Side-chain substitutions in an antibody Fv modelled against a DUF6221 protein

The target is a DUF6221 family protein from Terrabacter, with the sequence: MRGLSEFVLARATDDEELARQYGDPGSLTSGLDWAMDVNRRVLEVDPSRLVAECEAKRRIVAEFVDAVSNYEVNVGPEGEVTRLAFVLRALALPYADHPDYQSEWRI

The starting Fv, comprising a heavy (H:) and a light (L:) chain, each numbered sequentially, is: VH: QVQLQQSGPDVVRPGVSVKISCKGSGYTFTDHEMHWVKQSHAKSLEWIGVIDLPEDEIKYNQKFKGKAAITVDKSSSTAYLELARLTSEDSAIYYCASAFFLGGMNYWGQGTSVTVSS VL: DIVLTQSPATLSVTPGDSVSLSCRASQTILPVLHWYQQKSHESPRLLIKYASRLVSGIPSRFSGSGSGTDFTLSINSVETEDFGMYFCQQSLFYPDTFGAGTKLELK

Computed backbone of the complex, before any changes:
């Protein structure tokens, strides 16, 4: 479970770094390069939406960390940790091709 | 009452290997992670790796891949760190430490001094 | 790897002084930051886990705060047994990393 939270955060960090390269307000050409790559079957996505999605993933991981910390000091239930771990496994699924992905995480 | 007891100090020649033991008692050994940490006088603390006993998984710091091997004997509640092809840069104090999940290392062994002498 | 930068490197104080030690992370580590004390010829001792949770048996003059990238360990009214090294450590991202330490010493 520790590796799962790290994996999701690392993937969100990678995606946000990429999105910010193309989302720079002074880089109009970068945005157009995303839209013009039709031969590679890419989806057109607003870079600012990708940044927002990465922030949402980080907030979900933060809830899992909070549940773990509460359970460790006996003020929160184990069931909350287990449920949020399942949510993290769902968040990890889009990254299943990443070499650090663990097959045990697949839902 | 929790205790991590490490094997005693080693003075060895360059090029040999050493194996350090760490025996846990006073807690449920298989419910915790066991970490290995290096402390040299020239550097602070360096994380070597961990065995996650609940998930039966080992992770290494990339810096120590090929240098360190972590193993465990669950029946004796003992973890091991093997260091290969020692050089003077491997001279340090090596600690085992237990942790629960994302939490801090709440119990530490007494440390094992390894001195590589030419 | 996450870099933890501790400041100051050395802090010279008189018993009874109140002090703060800083640890800054190269990216957000949520509150998954832990503080250790190491006295001469001893193993490290966990003081604070998850940035602010005091470990059982640690004196209440120790406290921690912070989240994200900026963390503080505070000692209210330093006692002579408090002199030694203080390390921060993060366990959110592999590899775990430690700060270089702050030495707390008698003025």
């Amino acid at each position: 479970m520790r590796g799962l939270s790290e994996f999701v955060l690392a993937r969100a960090t990678d995606d946000e770094e990429l999105a910010r390269q193309y989302g720079d307000p002074g880089s109009l050409t970068s945005g157009l390069d995303w839209a013009m790559d039709v031969n590679r079957r890419v989806l057109e996505v607003d870079p600012s939406r990708l940044v927002a999605e990465c922030e949402a993933k980080r907030r979900i991981v933060a809830e899992f960390v909070d549940a773990v910390s509460n359970y460790e000091v006996n003020v929160g239930p184990e069931g909350e940790v287990t449920r949020l771990a399942f949510v993290l496994r769902a968040l990890a699924l889009p990254y299943a091709d990443h070499p650090d992905y663990q097959s045990e995480w697949r839902i | 009452q929790v205790q991590l007891q490490q094997s005693g100090p080693d003075v060895v020649r360059p090029g040999v290997s050493v194996k350090i033991s760490c025996k846990g008692s006073g807690y449920t050994f298989t419910d915790h992670e066991m970490h290995w940490v290096k402390q040299s006088h020239a550097k602070s603390l360096e994380w070597i790796g961990v065995i996650d006993l609940p998930e039966d998984e080992i992770k290494y710091n990339q810096k120590f891949k090929g240098k360190a091997a972590i193993t465990v004997d669950k029946s004796s509640s003992t973890a091991y760190l093997e260091l290969a092809r020692l050089t003077s840069e491997d001279s340090a104090i090596y600690y085992c430490a237990s942790a629960f999940f994302l939490g801090g290392m709440n119990y530490w062994g007494q440390g094992t001094s390894v001195t590589v002498s030419s | 790897d996450i870099v933890l930068t501790q400041s100051p490197a050395t802090l010279s104080v008189t018993p009874g002084d109140s002090v703060s030690l800083s640890c800054r992370a190269s990216q957000t580590i949520l509150p998954v930051l832990h503080w250790y004390q190491q006295k001469s010829h001893e193993s490290p001792r966990l003081l604070i886990k998850y940035a602010s949770r005091l470990v059982s048996g640690i004196p209440s003059r120790f406290s921690g705060s912070g989240s994200g990238t900026d963390f503080t360990l505070s000692i209210n009214s330093v006692e002579t047994e408090d002199f030694g090294m203080y390390f921060c450590q993060q366990s959110l991202f592999y590899p775990d990393t430690f700060g270089a330490g702050t030495k707390l010493e008698l003025k």

All structures and binding effects described here are computed estimates that only experiment could confirm.

Design 1. Carrying L:Y94F, the binder forms an interaction predicted to match that of the starting Fv, the first baseline. In CDR-L3, L:Y94 lies against target R2 (target residues take no prefix). Phenylalanine keeps this contact and also reaches E6, which suggests that the tyrosine hydroxyl adds little. The substitution is not retained.

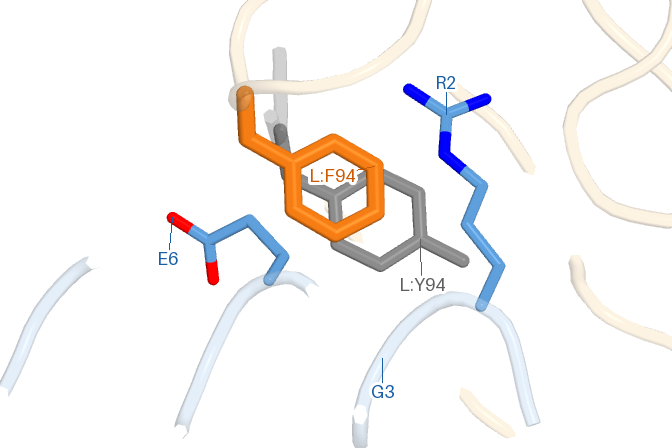
L:Y94F is shown beside target R2, G3 and E6, with the old side chain in gray, the new one in orange and target residues in blue. The close-ups each come from a single predicted structure, whose polar contacts are dashed; some don't hold up in repeat predictions, and the text doesn't count them.

Design 2. H:F100V is worth a look because it leaves predicted binding about where it was. The CDR-H3 phenylalanine rests on the helical residues Y71 and E72, whereas the shorter valine reaches only E72. A smaller hydrophobic residue appears to suffice in this setting, and the baseline is unchanged.

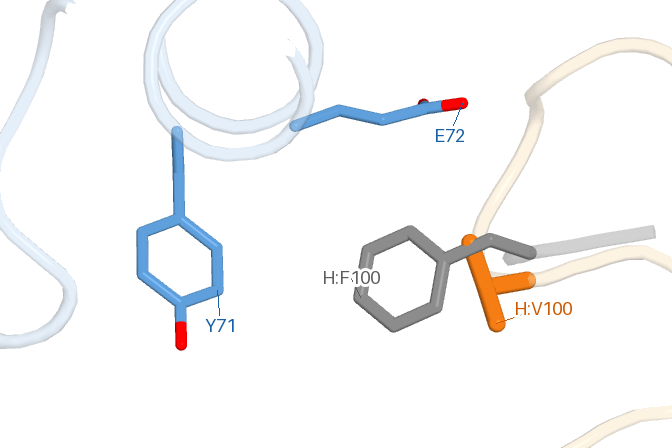
H:F100V is shown with target Y71 and E72.

Design 3. According to the prediction, the H:F101I+L:L92V variant binds better than the baseline, which it replaces. In CDR-H3, H:I101 meets M1 and V68 just as the phenylalanine does. In CDR-L3, L:L92 sits against L9, while valine only grazes R2, E6 and L9. No new packing explains the gain. Smaller hydrophobic side chains may fit more easily, but neither substitution can be credited alone.

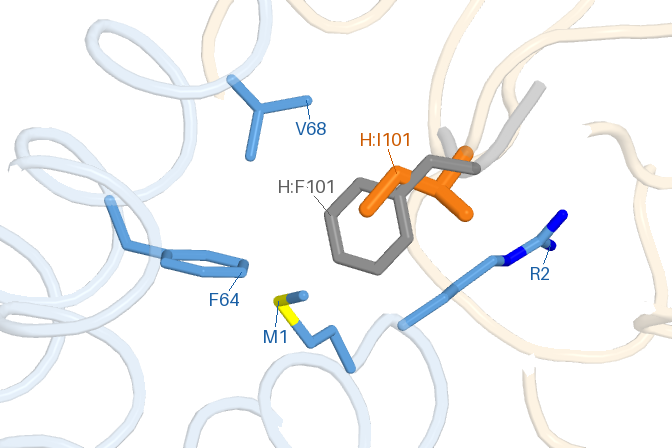
H:F101I is shown with target M1, R2, F64 and V68.

Design 4. For H:K59T+H:L102N, the computed verdict is strongly detrimental, and the pair is discarded. In the baseline, H:K59 of CDR-H2 only brushes Q102, whereas H:L102 of CDR-H3 nestles against R2 and F64. The variant cannot be placed reliably on the target, so its contacts are unknown. Putting a polar amide at a leucine packing site is a plausible cause, although H:K59T may contribute.

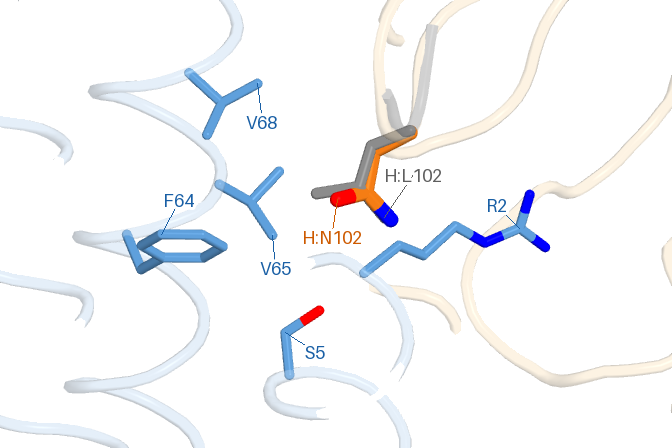
H:L102N is shown with target R2, S5, F64, V65 and V68.

Design 5. Computed against the baseline, H:E33Q+L:V32Y is negative for binding and is set aside. Position H:33 in CDR-H1 makes only marginal contact with R2 before and after. In CDR-L1, L:V32 touches V65; tyrosine keeps that contact, extends to L9 and V61, and hydrogen-bonds to S5. Elsewhere, L:R53 gains a salt bridge to D66 and L:L30 leaves A62. The added contacts do not explain the decline, though the bulky ring may shift how the light chain sits.

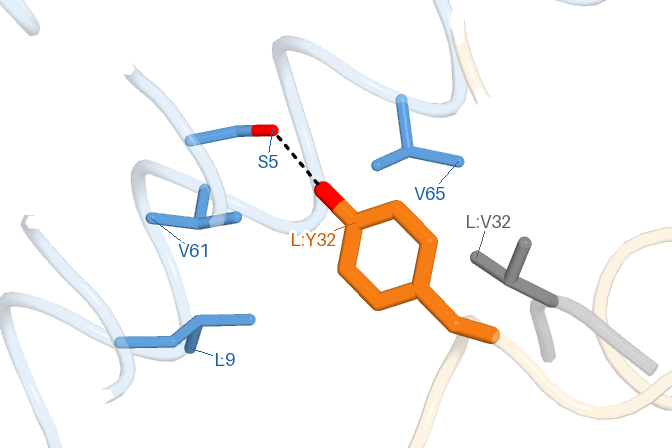
L:V32Y is shown with target S5, L9, V61 and V65.

Design 6. Should L:F93W+L:D96Y be made, recognition of the target is expected to deteriorate sharply, so the baseline stands. Both positions belong to CDR-L3, where L:F93 covers L9 and A10 and L:D96 forms a salt bridge with R2. The variant yields no dependable model of the complex. It removes a charge and enlarges two side chains, so lost charge pairing and crowding are both possible causes.

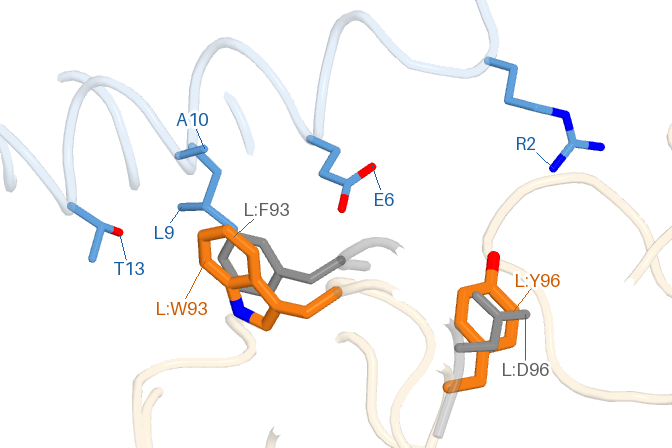
L:F93W+L:D96Y is shown with target R2, E6, L9, A10 and T13.

Design 7. Carrying H:F100I+L:F93D, the binder forms an interaction predicted to be far weaker than that of the baseline, and neither change is kept. The original rings contact Y71 and E72 (H:F100) and L9 and A10 (L:F93); where their replacements lie is uncertain. Since valine is tolerated at H:100 in design 2, suspicion falls mainly on the aspartate, which would bring a charge to a nonpolar patch. It is not tested alone, however.

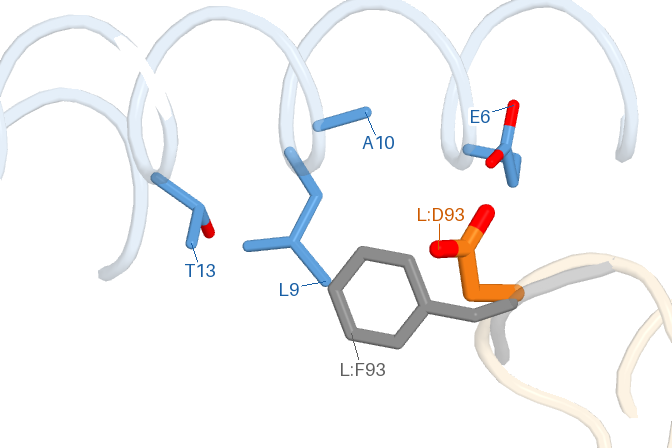
L:F93D is overlaid on the baseline pose, with target E6, L9, A10 and T13.

Design 8. L:R53K is of interest because it hardly moves predicted binding. In CDR-L2, the arginine leans on S69 and hydrogen-bonds to S69 and N70, while lysine keeps only the packing. Meanwhile H:I101 trades M1 for Y71, and L:Y50 replaces L:K49 in packing against E72. The hydrogen bonds seem either dispensable or offset by these shifts. The baseline keeps its arginine.

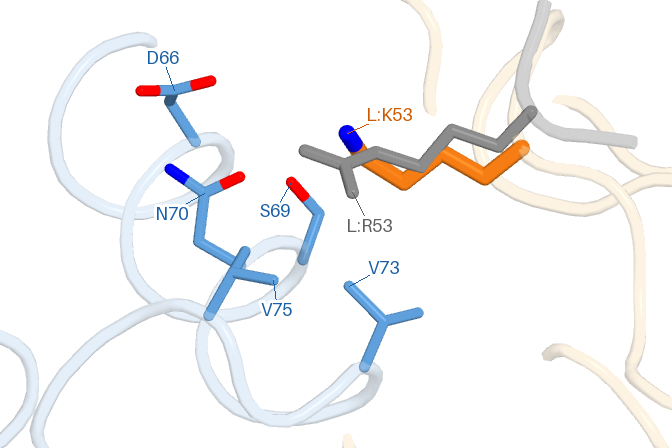
L:R53K is shown with target D66, S69, N70, V73 and V75.

Design 9. According to the prediction, the L:Y94F+L:D96S variant binds much as the baseline does, and it is not adopted. Serine gives up the salt bridge to R2 and finds no lasting partner. L:F94 keeps the contacts with R2 and E6, adding G3 and a backbone hydrogen bond to E6. R2 also gains packing from H:E33 and a backbone hydrogen bond from H:I101. These gains may compensate, and the L:D96 charge appears nonessential in this context.

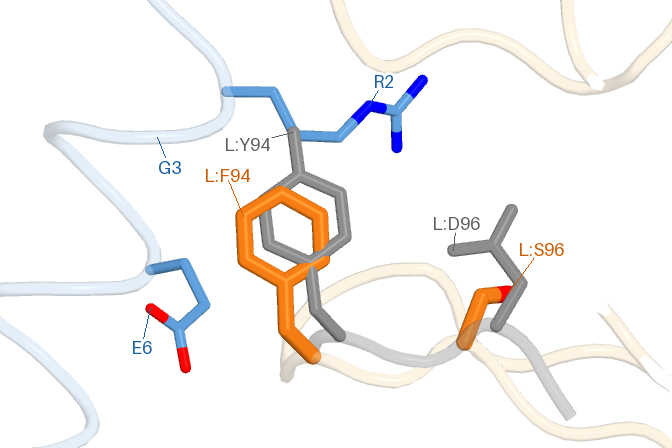
L:Y94F+L:D96S is shown with target R2, G3 and E6.

Design 10. For L:V32R+L:D96E, the modelled verdict is severely detrimental, and the pair is dropped. In the baseline, L:V32 contacts V65 and L:D96 pairs with R2, but no trustworthy arrangement emerges for the variant. Arginine would set a long, charged side chain against a hydrophobic one, while glutamate preserves the charge at L:96 but may be too long. Either could be responsible.

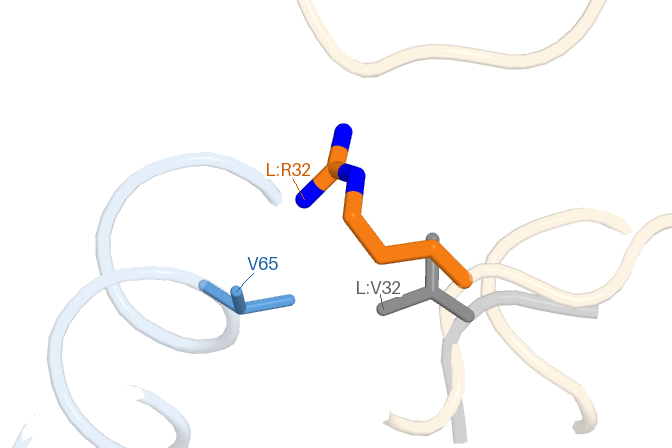
L:V32R is shown with target V65.

Design 11. Computed against the baseline, L:Y94D is negative for binding, and tyrosine stays. The ring lies against R2 and E6, whereas aspartate scarcely reaches E6. A new salt bridge from H:K59 to E6 and a contact between L:L30 and V61 do not make up the difference. Given that phenylalanine is tolerated, the cost probably comes from lost ring packing, perhaps compounded by repulsion from E6.

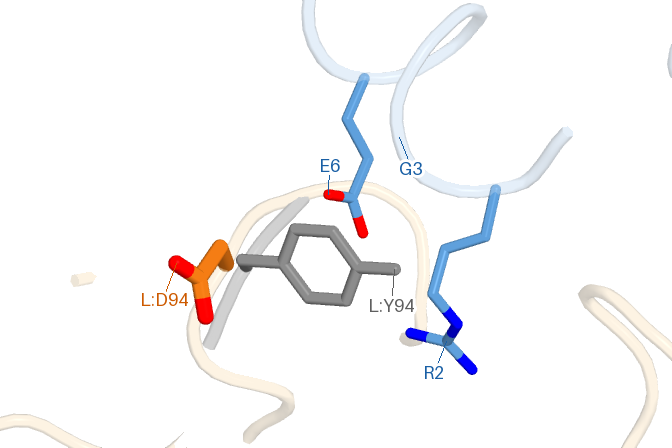
L:Y94D is shown with target R2, G3 and E6.

Design 12. Should H:E57T be made, recognition of the target is predicted to improve, and this design becomes the baseline. The CDR-H2 glutamate hydrogen-bonds to Q102, which threonine merely skims. Elsewhere, H:E55 gains a hydrogen bond to the M1 backbone, L:L30 meets V61 and L:R53 meets V73, while H:I101 leaves M1 and L:Y50 leaves V65. The benefit thus seems indirect, possibly arising from a small repositioning of the Fv.

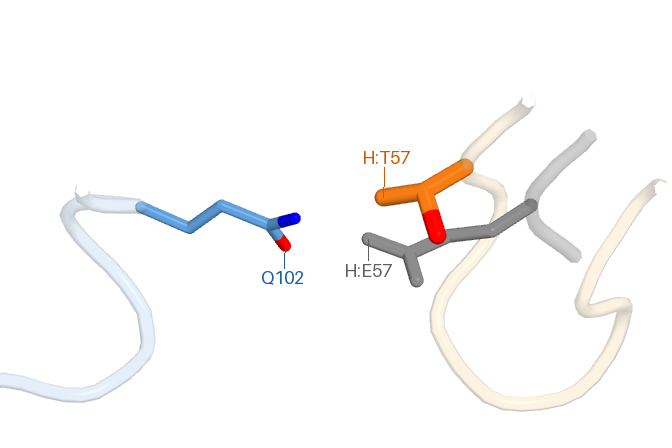
H:E57T is shown with target Q102.

Design 13. Carrying H:I101W+L:V92I, the binder forms a weaker modelled interaction than the baseline does, and the pair is not retained. Tryptophan extends the H:101 contact from V68 to Y71 and V81, and L:I92 firms up a faint contact with L9. L:Y50 regains V65, but H:L102 loses V68 and L:Y94 loses its backbone hydrogen bond to E6. Read alongside design 3, this suggests that extra bulk at one or both positions disturbs neighbouring contacts.

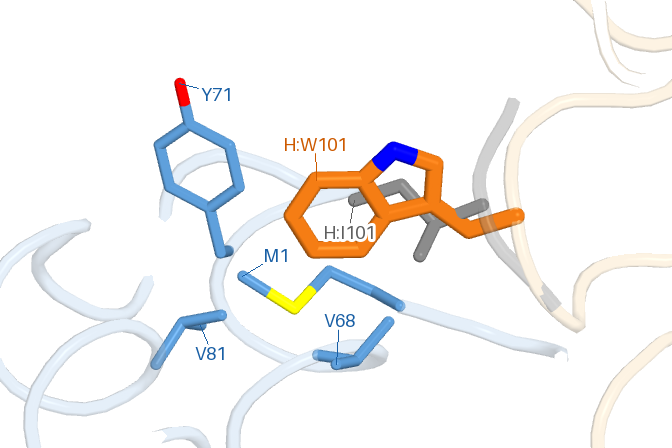
H:I101W is shown with target M1, V68, Y71 and V81.

Design 14. H:H32Y+L:P31K is worth a look because it improves predicted binding, and both substitutions are carried forward. Neither histidine nor tyrosine at H:32 in CDR-H1 engages the target consistently. Nor does L:P31 in CDR-L1, but lysine there forms a salt bridge with D66. H:F100 also gains V68 and L:Y50 gains V65, while the losses include a salt bridge between H:E33 and R2. The new charge pair is the most direct explanation, although its effect is not separated from that of H:H32Y.

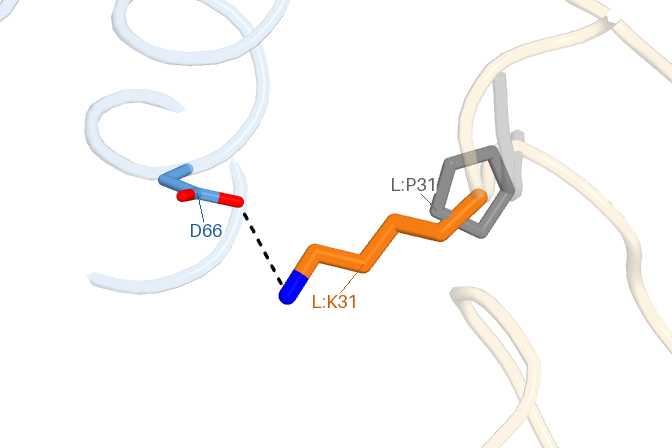
L:P31K is shown with target D66.

Design 15. According to the prediction, the H:F100N+L:L30V variant binds far worse than the baseline, which remains in place. H:F100 spans V68, Y71 and E72, whereas asparagine touches only E72. In CDR-L1, shortening L:L30 preserves contact with L9 and A62 but forfeits V61. Valine at H:100 also reaches only E72 in design 2, without penalty, so the cause may be asparagine's polarity, the changed baseline or the loss at L:30.

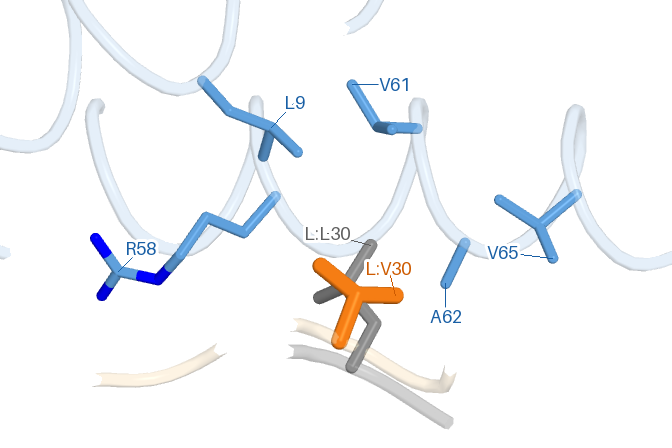
L:L30V is shown with target L9, R58, V61, A62 and V65.

The best design overall is design 14, which carries H:H32Y+H:E57T+H:F101I+L:P31K+L:L92V. Its interface is modelled with confidence, and it is predicted to bind far better than the starting Fv. Its sequence is: VH: QVQLQQSGPDVVRPGVSVKISCKGSGYTFTDYEMHWVKQSHAKSLEWIGVIDLPEDTIKYNQKFKGKAAITVDKSSSTAYLELARLTSEDSAIYYCASAFILGGMNYWGQGTSVTVSS VL: DIVLTQSPATLSVTPGDSVSLSCRASQTILKVLHWYQQKSHESPRLLIKYASRLVSGIPSRFSGSGSGTDFTLSINSVETEDFGMYFCQQSVFYPDTFGAGTKLELK

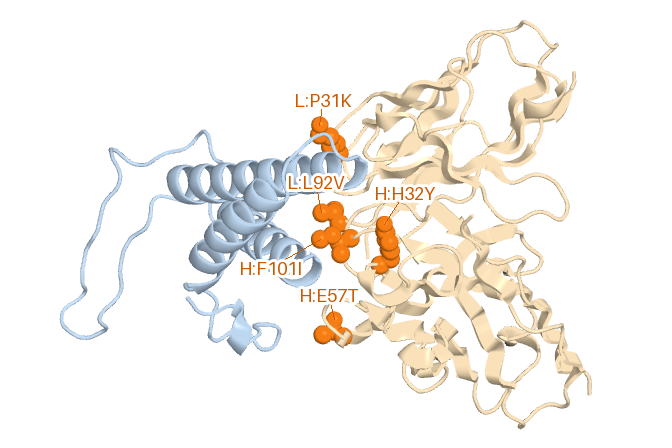
The whole final complex is shown with the target in pale blue, the binder in pale orange and the side chains that differ from the start as orange spheres.

Against this target, the predictions favor closely fitted hydrophobic side chains on the helical surface. H:F100, H:I101 and H:L102 gather around V68 and between them reach F64, V65 and Y71, while L:L30, L:V32, L:V92 and L:F93 cover L9, A10, V61, A62 and V65. Compact residues are preferred at H:101 and L:92 taken together, H:100 accepts valine in the starting Fv, and L:94 fares best with an aromatic ring beside R2 and E6.

Around this packing, the favored design pairs L:K31 with D66, L:K49 with E72 and L:D96 with R2, with hydrogen bonds from L:Y50, L:R53 and H:E55. Some of these polar positions are forgiving, since lysine serves at L:53 and serine at L:96 alongside L:Y94F. Threonine is preferred to glutamate at H:57.

The predictions argue against aspartate at L:94. With less certainty, because the evidence comes from paired substitutions, they also disfavor polar or charged residues at H:100, H:102 and L:93, and larger ones at L:32, L:96 and H:101. A side chain that touches more of the target does not necessarily improve predicted binding.